The starting design was an antibody Fv seated against a DUF1540 domain-containing protein from Lachnospiraceae, with its heavy and light chains each holding a different patch. All structures and outcomes here are computed predictions, with no binding measurements behind them.

Target: MTALDCNVSTCGFNDERCCCRSEIDVKGTKADHTDDTCCGSFKKESSEFQNSTRTPNTNLSVGCEAVNCAFNDGNKCSADHIDIAGSSANDAGQTICSSFTCK

Starting design: VH: EVQLVESGGGLVQPGRSLTLSCGASGFTFSLHYMHWVRQAPGKGLEWVSGIAPNGLPMGYADSVKGRFIISRDNAKNSLYLHMRSLTAEDTALYYCAKGPPVGASSGYTFEYWGQGTLVTVSS VL: QSVLTQPPSVSAAPGQKVAISCSGSTSNIGRSYVSWYQQFPGTAPKLLLYDNNKRASGIPDRFSGSKSGTSATLGITGLQTGDEAVYFCSTQDRKLNAALFGGGTKLTVL

Antibody residues carry the prefix H: (heavy) or L: (light), and unprefixed residues belong to the target. Numbering runs sequentially along each chain.

On the heavy side, H:Tyr33 hydrogen-bonded to Asp83 on a target strand. In CDR-H3, H:Val102 rested against Ser99, while the backbone of H:Gly103 hydrogen-bonded to the backbone of Asp80 and His81.

On the light side, L:Arg31 of CDR-L1 formed a salt bridge with Glu16 and leaned on Thr58. In CDR-L3, L:Gln92 hydrogen-bonded to Asp5, and L:Arg94 hydrogen-bonded to the backbone of Leu4 and Arg17 while lying against Cys18. L:Lys95 lay along Glu16, and L:Asn97 both packed against Arg17 and hydrogen-bonded to it. This design was the first baseline, the running best from which each mutant was made.

The first mutant, H:V102T with L:Q92G, ranked about level with the baseline and was not kept. Threonine has valine's branched shape, and its hydroxyl allowed a hydrogen bond to the Ser99 backbone in place of plain packing. Glycine gave up the bond from L:Gln92 to Asp5. Either both changes mattered little, or a gain offset a loss.

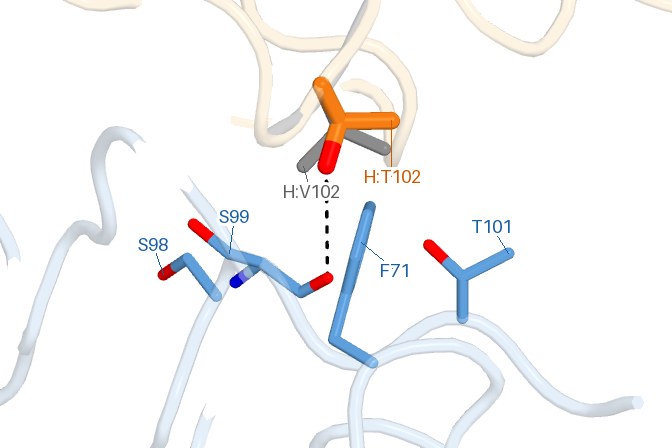
H:V102T, with the old side chain in gray, the new one in orange, and target residues Phe71, Ser98, Ser99 and Thr101 in blue. Dashes in these pictures mark polar contacts in a single prediction; the text counts only contacts that most of the models share.

With L:S27N and L:R94E, predicted affinity fell sharply. The antibody could no longer be placed reliably. L:Ser27 had only grazed Glu16, whereas L:Arg94 had held the target backbone. Glutamate cannot donate those hydrogen bonds and would bring negative charge near Asp5 and Glu16, a plausible cause, although the mutations were not separated.

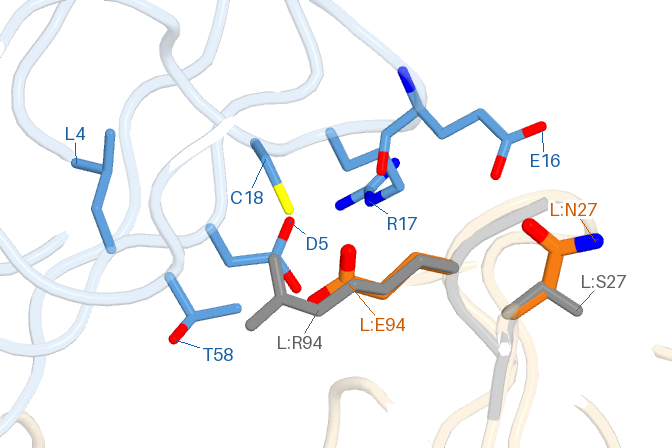
L:R94E and L:S27N, overlaid on the baseline pose near Leu4, Asp5, Glu16, Arg17 and Cys18.

H:V102G alone made the antibody far less likely to bind, by the model. Removing the side chain that had rested on Ser99 left no convincing bound arrangement. Valine probably both filled space and restrained CDR-H3, and glycine does neither.

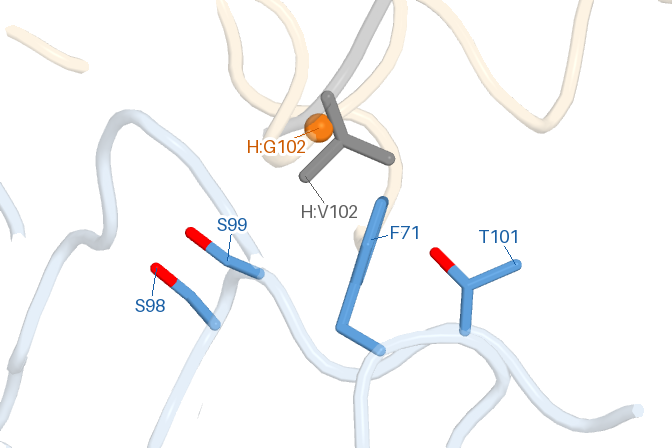
H:V102G beside Phe71, Ser98, Ser99 and Thr101.

L:K95R was predicted to be harmless, but brought no gain, so lysine stayed. Arginine lay against Glu16 just as lysine had, suggesting that either long, positive side chain suited this acidic loop residue.

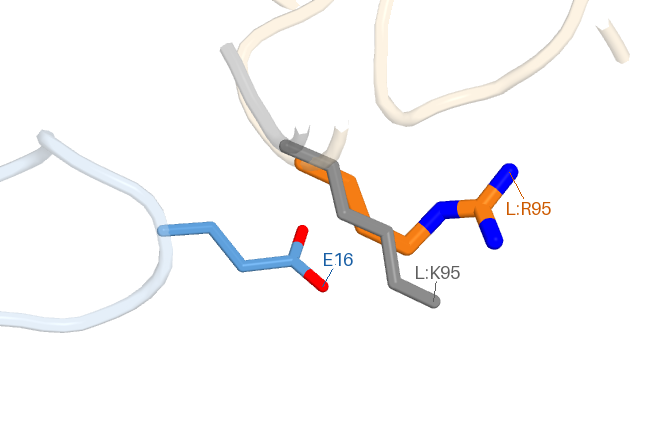
L:K95R next to Glu16.

The pair H:V102P and L:Q92R ranked far worse. The original residues had met Ser99 and Asp5, but the mutant found no dependable position. Proline restricts the backbone and might have distorted the neighbouring H:Gly103, while arginine might have been too bulky despite a charge that complements Asp5. Either could have been responsible.

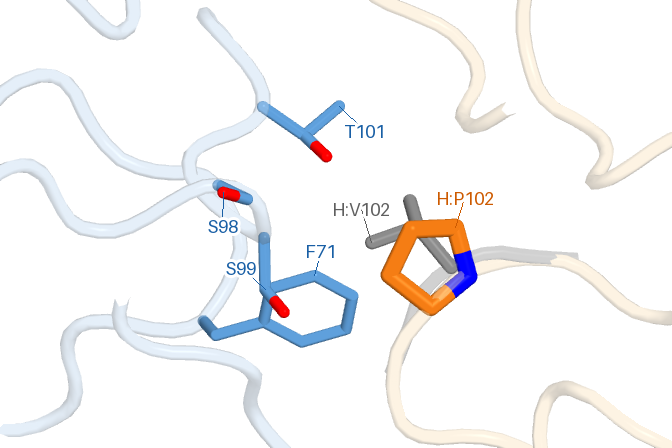
H:V102P, superimposed on the baseline pose with Phe71, Ser98, Ser99 and Thr101.

Combining H:Y33R with H:V102L was predicted to be very harmful. How this mutant sat was uncertain. Arginine near Asp83 looks attractive on paper, but a flexible chain need not reproduce a hydrogen bond presented by a rigid ring. Leucine, longer than valine and branched farther out, may also have fitted poorly against Ser99.

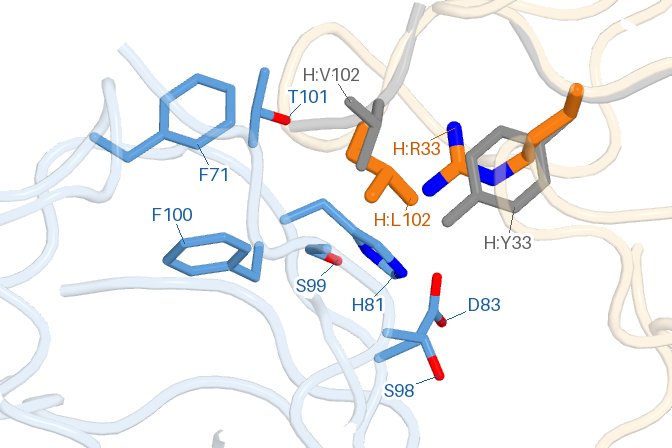
H:V102L and H:Y33R, laid onto the baseline pose near Phe71, His81, Asp83 and Ser99.

Predicted affinity fell with H:S105G and H:Y108Q. These CDR-H3 residues had only brushed His81 and Asp5, respectively, yet the mutant had no trustworthy placement. Such faint contacts do not explain the loss; the residues may have helped shape the loop.

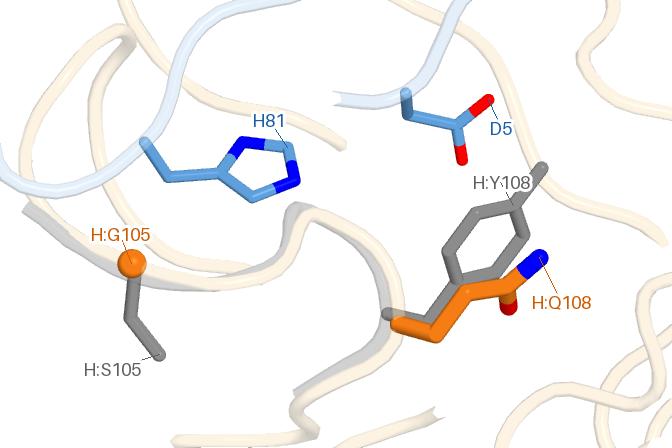
H:S105G and H:Y108Q with Asp5 and His81.

H:N54I, in CDR-H2, ranked better and became the baseline. Asparagine had scarcely reached Ile96 and Ser98, whereas isoleucine settled against Ser98 and the helical residue Thr34. A nonpolar side chain can cover such a surface without the cost of stripping water from an amide, which may explain the gain. Across the interface, L:Arg94 also acquired a salt bridge with Asp5.

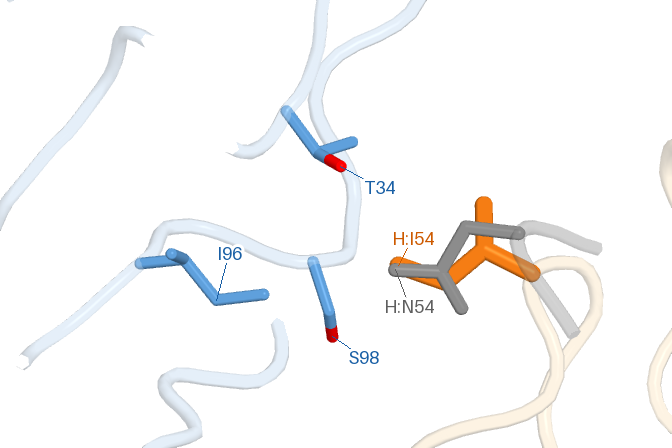
H:N54I among Thr34, Ile96 and Ser98.

The mutant carrying H:V102N and H:G103F was much less likely to bind, by the model. Where the baseline had packed against Ser99 and paired with the backbone of Asp80 and His81, no clear arrangement remained. A phenylalanine ring could have blocked that close backbone approach, and asparagine lacks valine's shape, but their effects could not be told apart.

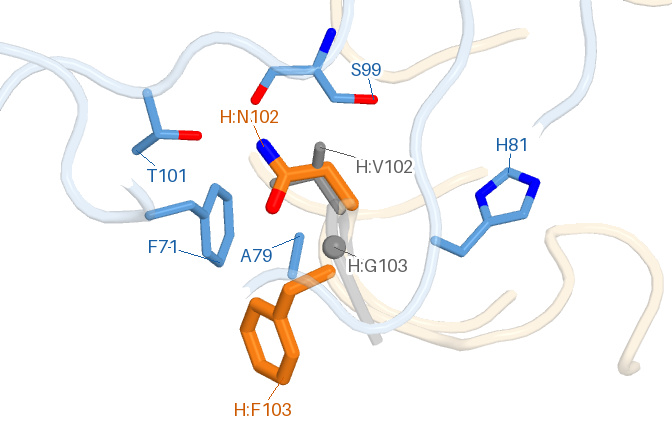
H:V102N and H:G103F, overlaid on the baseline pose with Phe71, Ala79, His81 and Ser99.

H:G103T together with H:S106Q sent predicted affinity far down. The bound position became unreliable. H:Ser106 had only skimmed His81, while H:Gly103 had made the backbone pairing. Even threonine may have been too large there, or unable to adopt glycine's backbone angles, though the glutamine could have contributed.

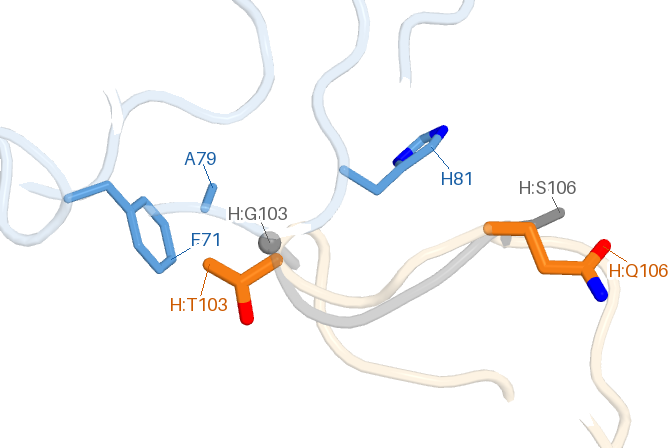
H:G103T and H:S106Q, placed on the baseline pose beside Phe71, Ala79 and His81.

H:Y33H with L:K95Q ranked far below the baseline. H:Tyr33 had been both packing against Asp83 and hydrogen-bonding to it, and L:Lys95 had lain along Glu16; the mutant gave no credible complex. Histidine has a shorter reach than tyrosine, and glutamine lacks lysine's charge, so both patches may have suffered.

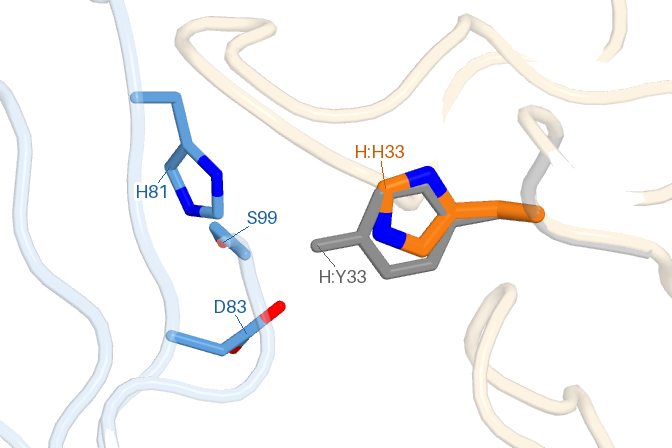
H:Y33H, superimposed on the baseline pose near His81, Asp83 and Ser99.

H:L56R left predicted affinity about where it was and was not carried forward. This CDR-H2 leucine had hardly touched Ser98, and arginine reached Asp35 to form a salt bridge. Exposed salt bridges often barely repay the cost of displacing water and immobilizing a long side chain, which may have been the case here.

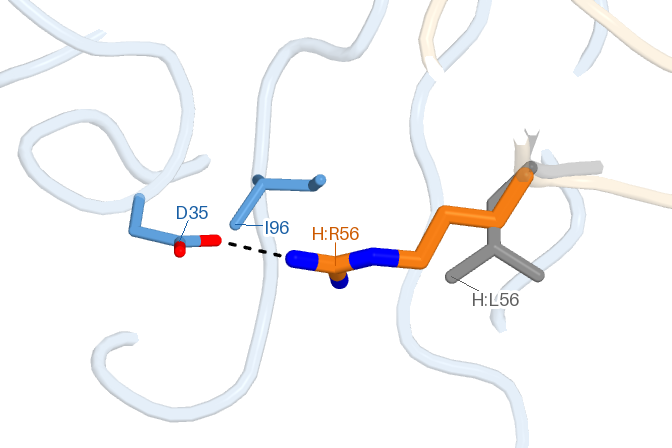
H:L56R with Asp35 and Ile96.

On its own, L:K95I was predicted to be severely harmful. With the lysine beside Glu16 gone, the antibody had no well-defined seat. Since arginine had been tolerated, the position appeared to need length, positive charge or both, and isoleucine offers neither.

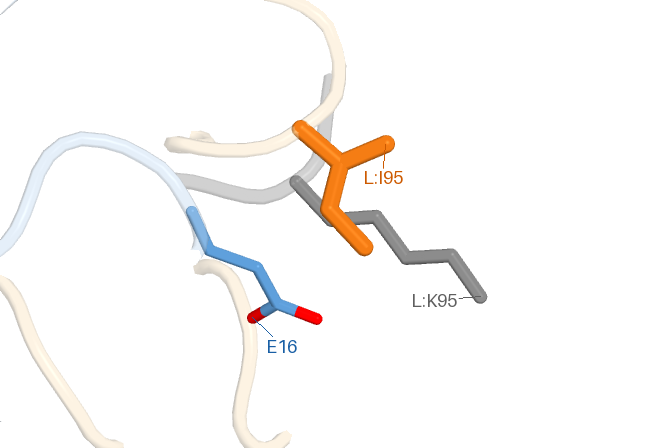
L:K95I beside Glu16.

Predicted affinity rose with H:A52Q and L:R31K, and both joined H:N54I in the baseline. Alanine had made no lasting contact, but glutamine extended from CDR-H2 to lie against Asp83 and hydrogen-bond to Ser98. L:Lys31 preserved arginine's salt bridge with Glu16 and its contact with Thr58, while L:Arg94 lost its bridge to Asp5. Glutamine's added reach offered a reasonable explanation, but neither mutation was tested alone.

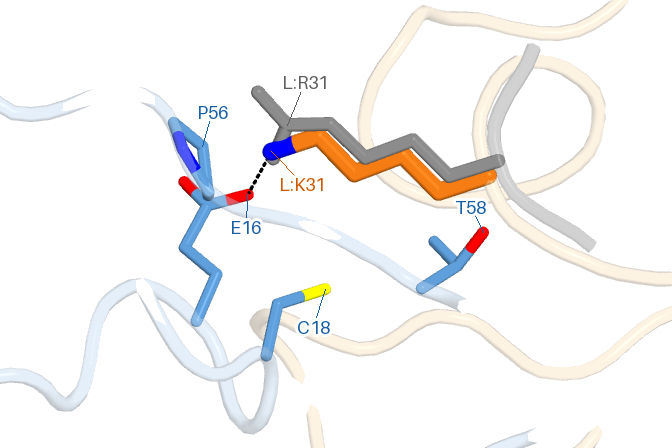
L:R31K among Glu16, Cys18, Pro56 and Thr58.

H:G103I paired with L:R94S made binding far less likely, by the model. No reliable placement emerged. Isoleucine put bulk where glycine had met the target backbone, and serine was probably too short to replace arginine's hydrogen bonds to Leu4 and Arg17 or its packing against Glu16 and Cys18. Either change might have sufficed.

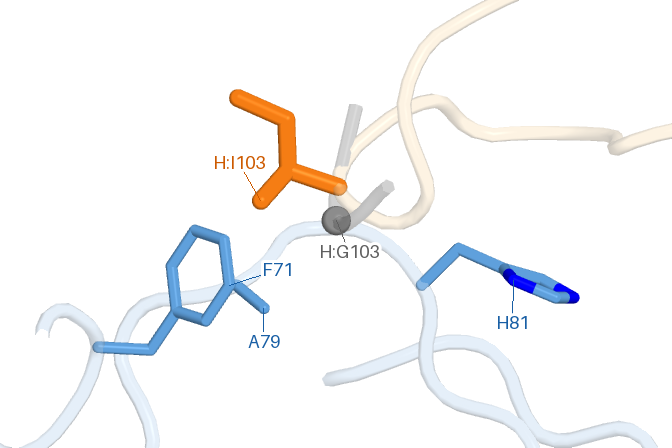
H:G103I, laid onto the baseline pose with Phe71, Ala79 and His81.

The combination of H:V102I and H:S106D ranked much worse. Valine had by then been touching both Phe71 and Ser99, and isoleucine kept only Ser99. Aspartate pressed against His81, which serine had merely brushed. The antibody shifted, losing the packing of H:Tyr33 against Asp83 and the bond from L:Arg94 to the Arg17 backbone. Extra bulk or new negative charge near an acidic surface may have pushed it out of register.

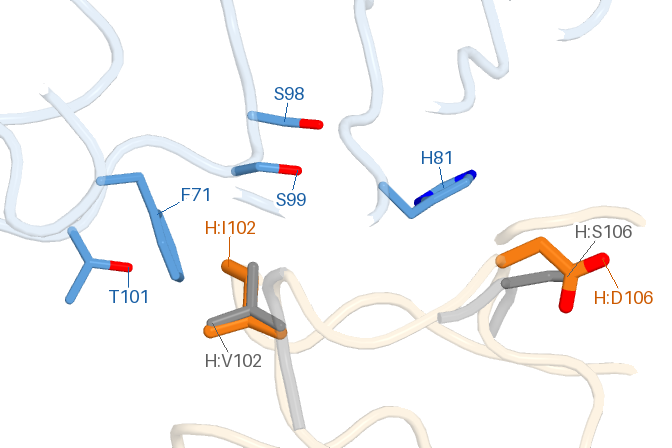
H:V102I and H:S106D near Phe71, His81 and Ser99.

H:A104R with H:G107T was predicted to be helpful, and both were kept. Alanine had grazed Asp80, and arginine touched Asp80 and His81 only lightly. Threonine packed against His81, where glycine had made no steady contact. Meanwhile, L:Arg94 regained its salt bridge with Asp5 and met Thr58, but lost its bond to the Arg17 backbone. Added packing, a stiffer loop and positive charge near Asp80 could each have contributed.

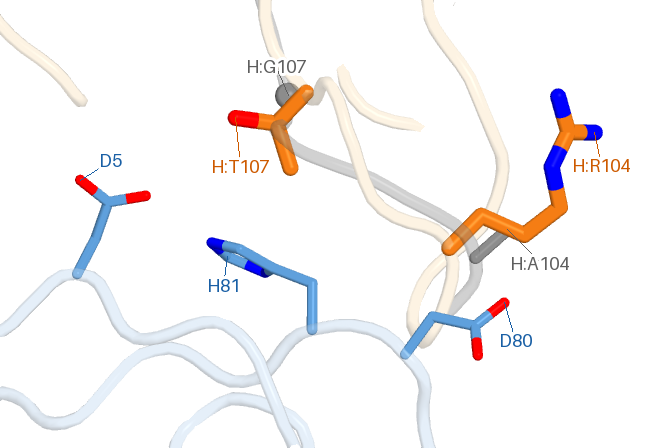
H:G107T and H:A104R with Asp5, Asp80 and His81.

That mutant was the best design overall. It carried H:A52Q, H:N54I, H:A104R, H:G107T and L:R31K, ranked far better than the start, and had a confidently predicted interface.

Final design: VH: EVQLVESGGGLVQPGRSLTLSCGASGFTFSLHYMHWVRQAPGKGLEWVSGIQPIGLPMGYADSVKGRFIISRDNAKNSLYLHMRSLTAEDTALYYCAKGPPVGRSSTYTFEYWGQGTLVTVSS VL: QSVLTQPPSVSAAPGQKVAISCSGSTSNIGKSYVSWYQQFPGTAPKLLLYDNNKRASGIPDRFSGSKSGTSATLGITGLQTGDEAVYFCSTQDRKLNAALFGGGTKLTVL

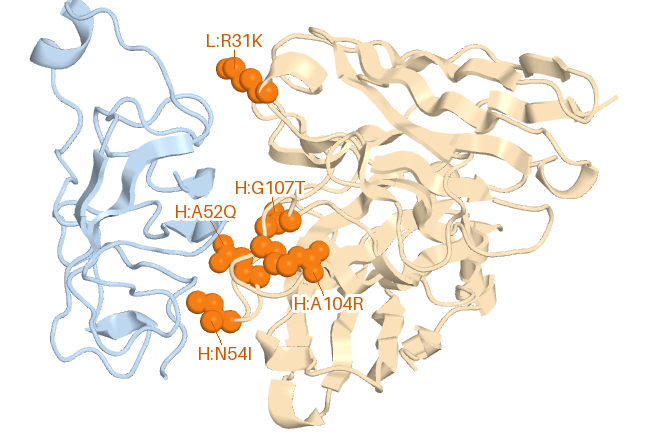
The whole final complex, with the target in pale blue, the antibody in pale orange, and side chains that differ from the start as orange spheres.

For this target, the predictions favored keeping the original core and adding contacts around it. On the heavy chain, that meant H:Tyr33 reaching Asp83, a small branched side chain like H:Val102 against Phe71 and Ser99, and H:Gly103 pairing with the backbone of Asp80 and His81. Nonpolar H:Ile54 against Thr34 and Ser98 was the only gain traced to a single mutation. Polar H:Gln52 at Asp83 and Ser98, and compact H:Thr107 at His81, each arrived with a partner.

On the light chain, the predictions favored long, positive side chains facing the acidic Asp5 and Glu16: lysine or arginine at L:31 and L:95, and arginine at L:94. L:Asn97 held Arg17 but was never varied, and L:Gln92 bonded to Asp5 but could be lost in one pairing. The clearest things to avoid were stripping the side chain from H:102 and putting a branched nonpolar residue at L:95. Enlarging H:Val102 or H:Gly103, or replacing H:Tyr33 or L:Arg94, also went with large falls in predicted affinity, though always alongside another mutation.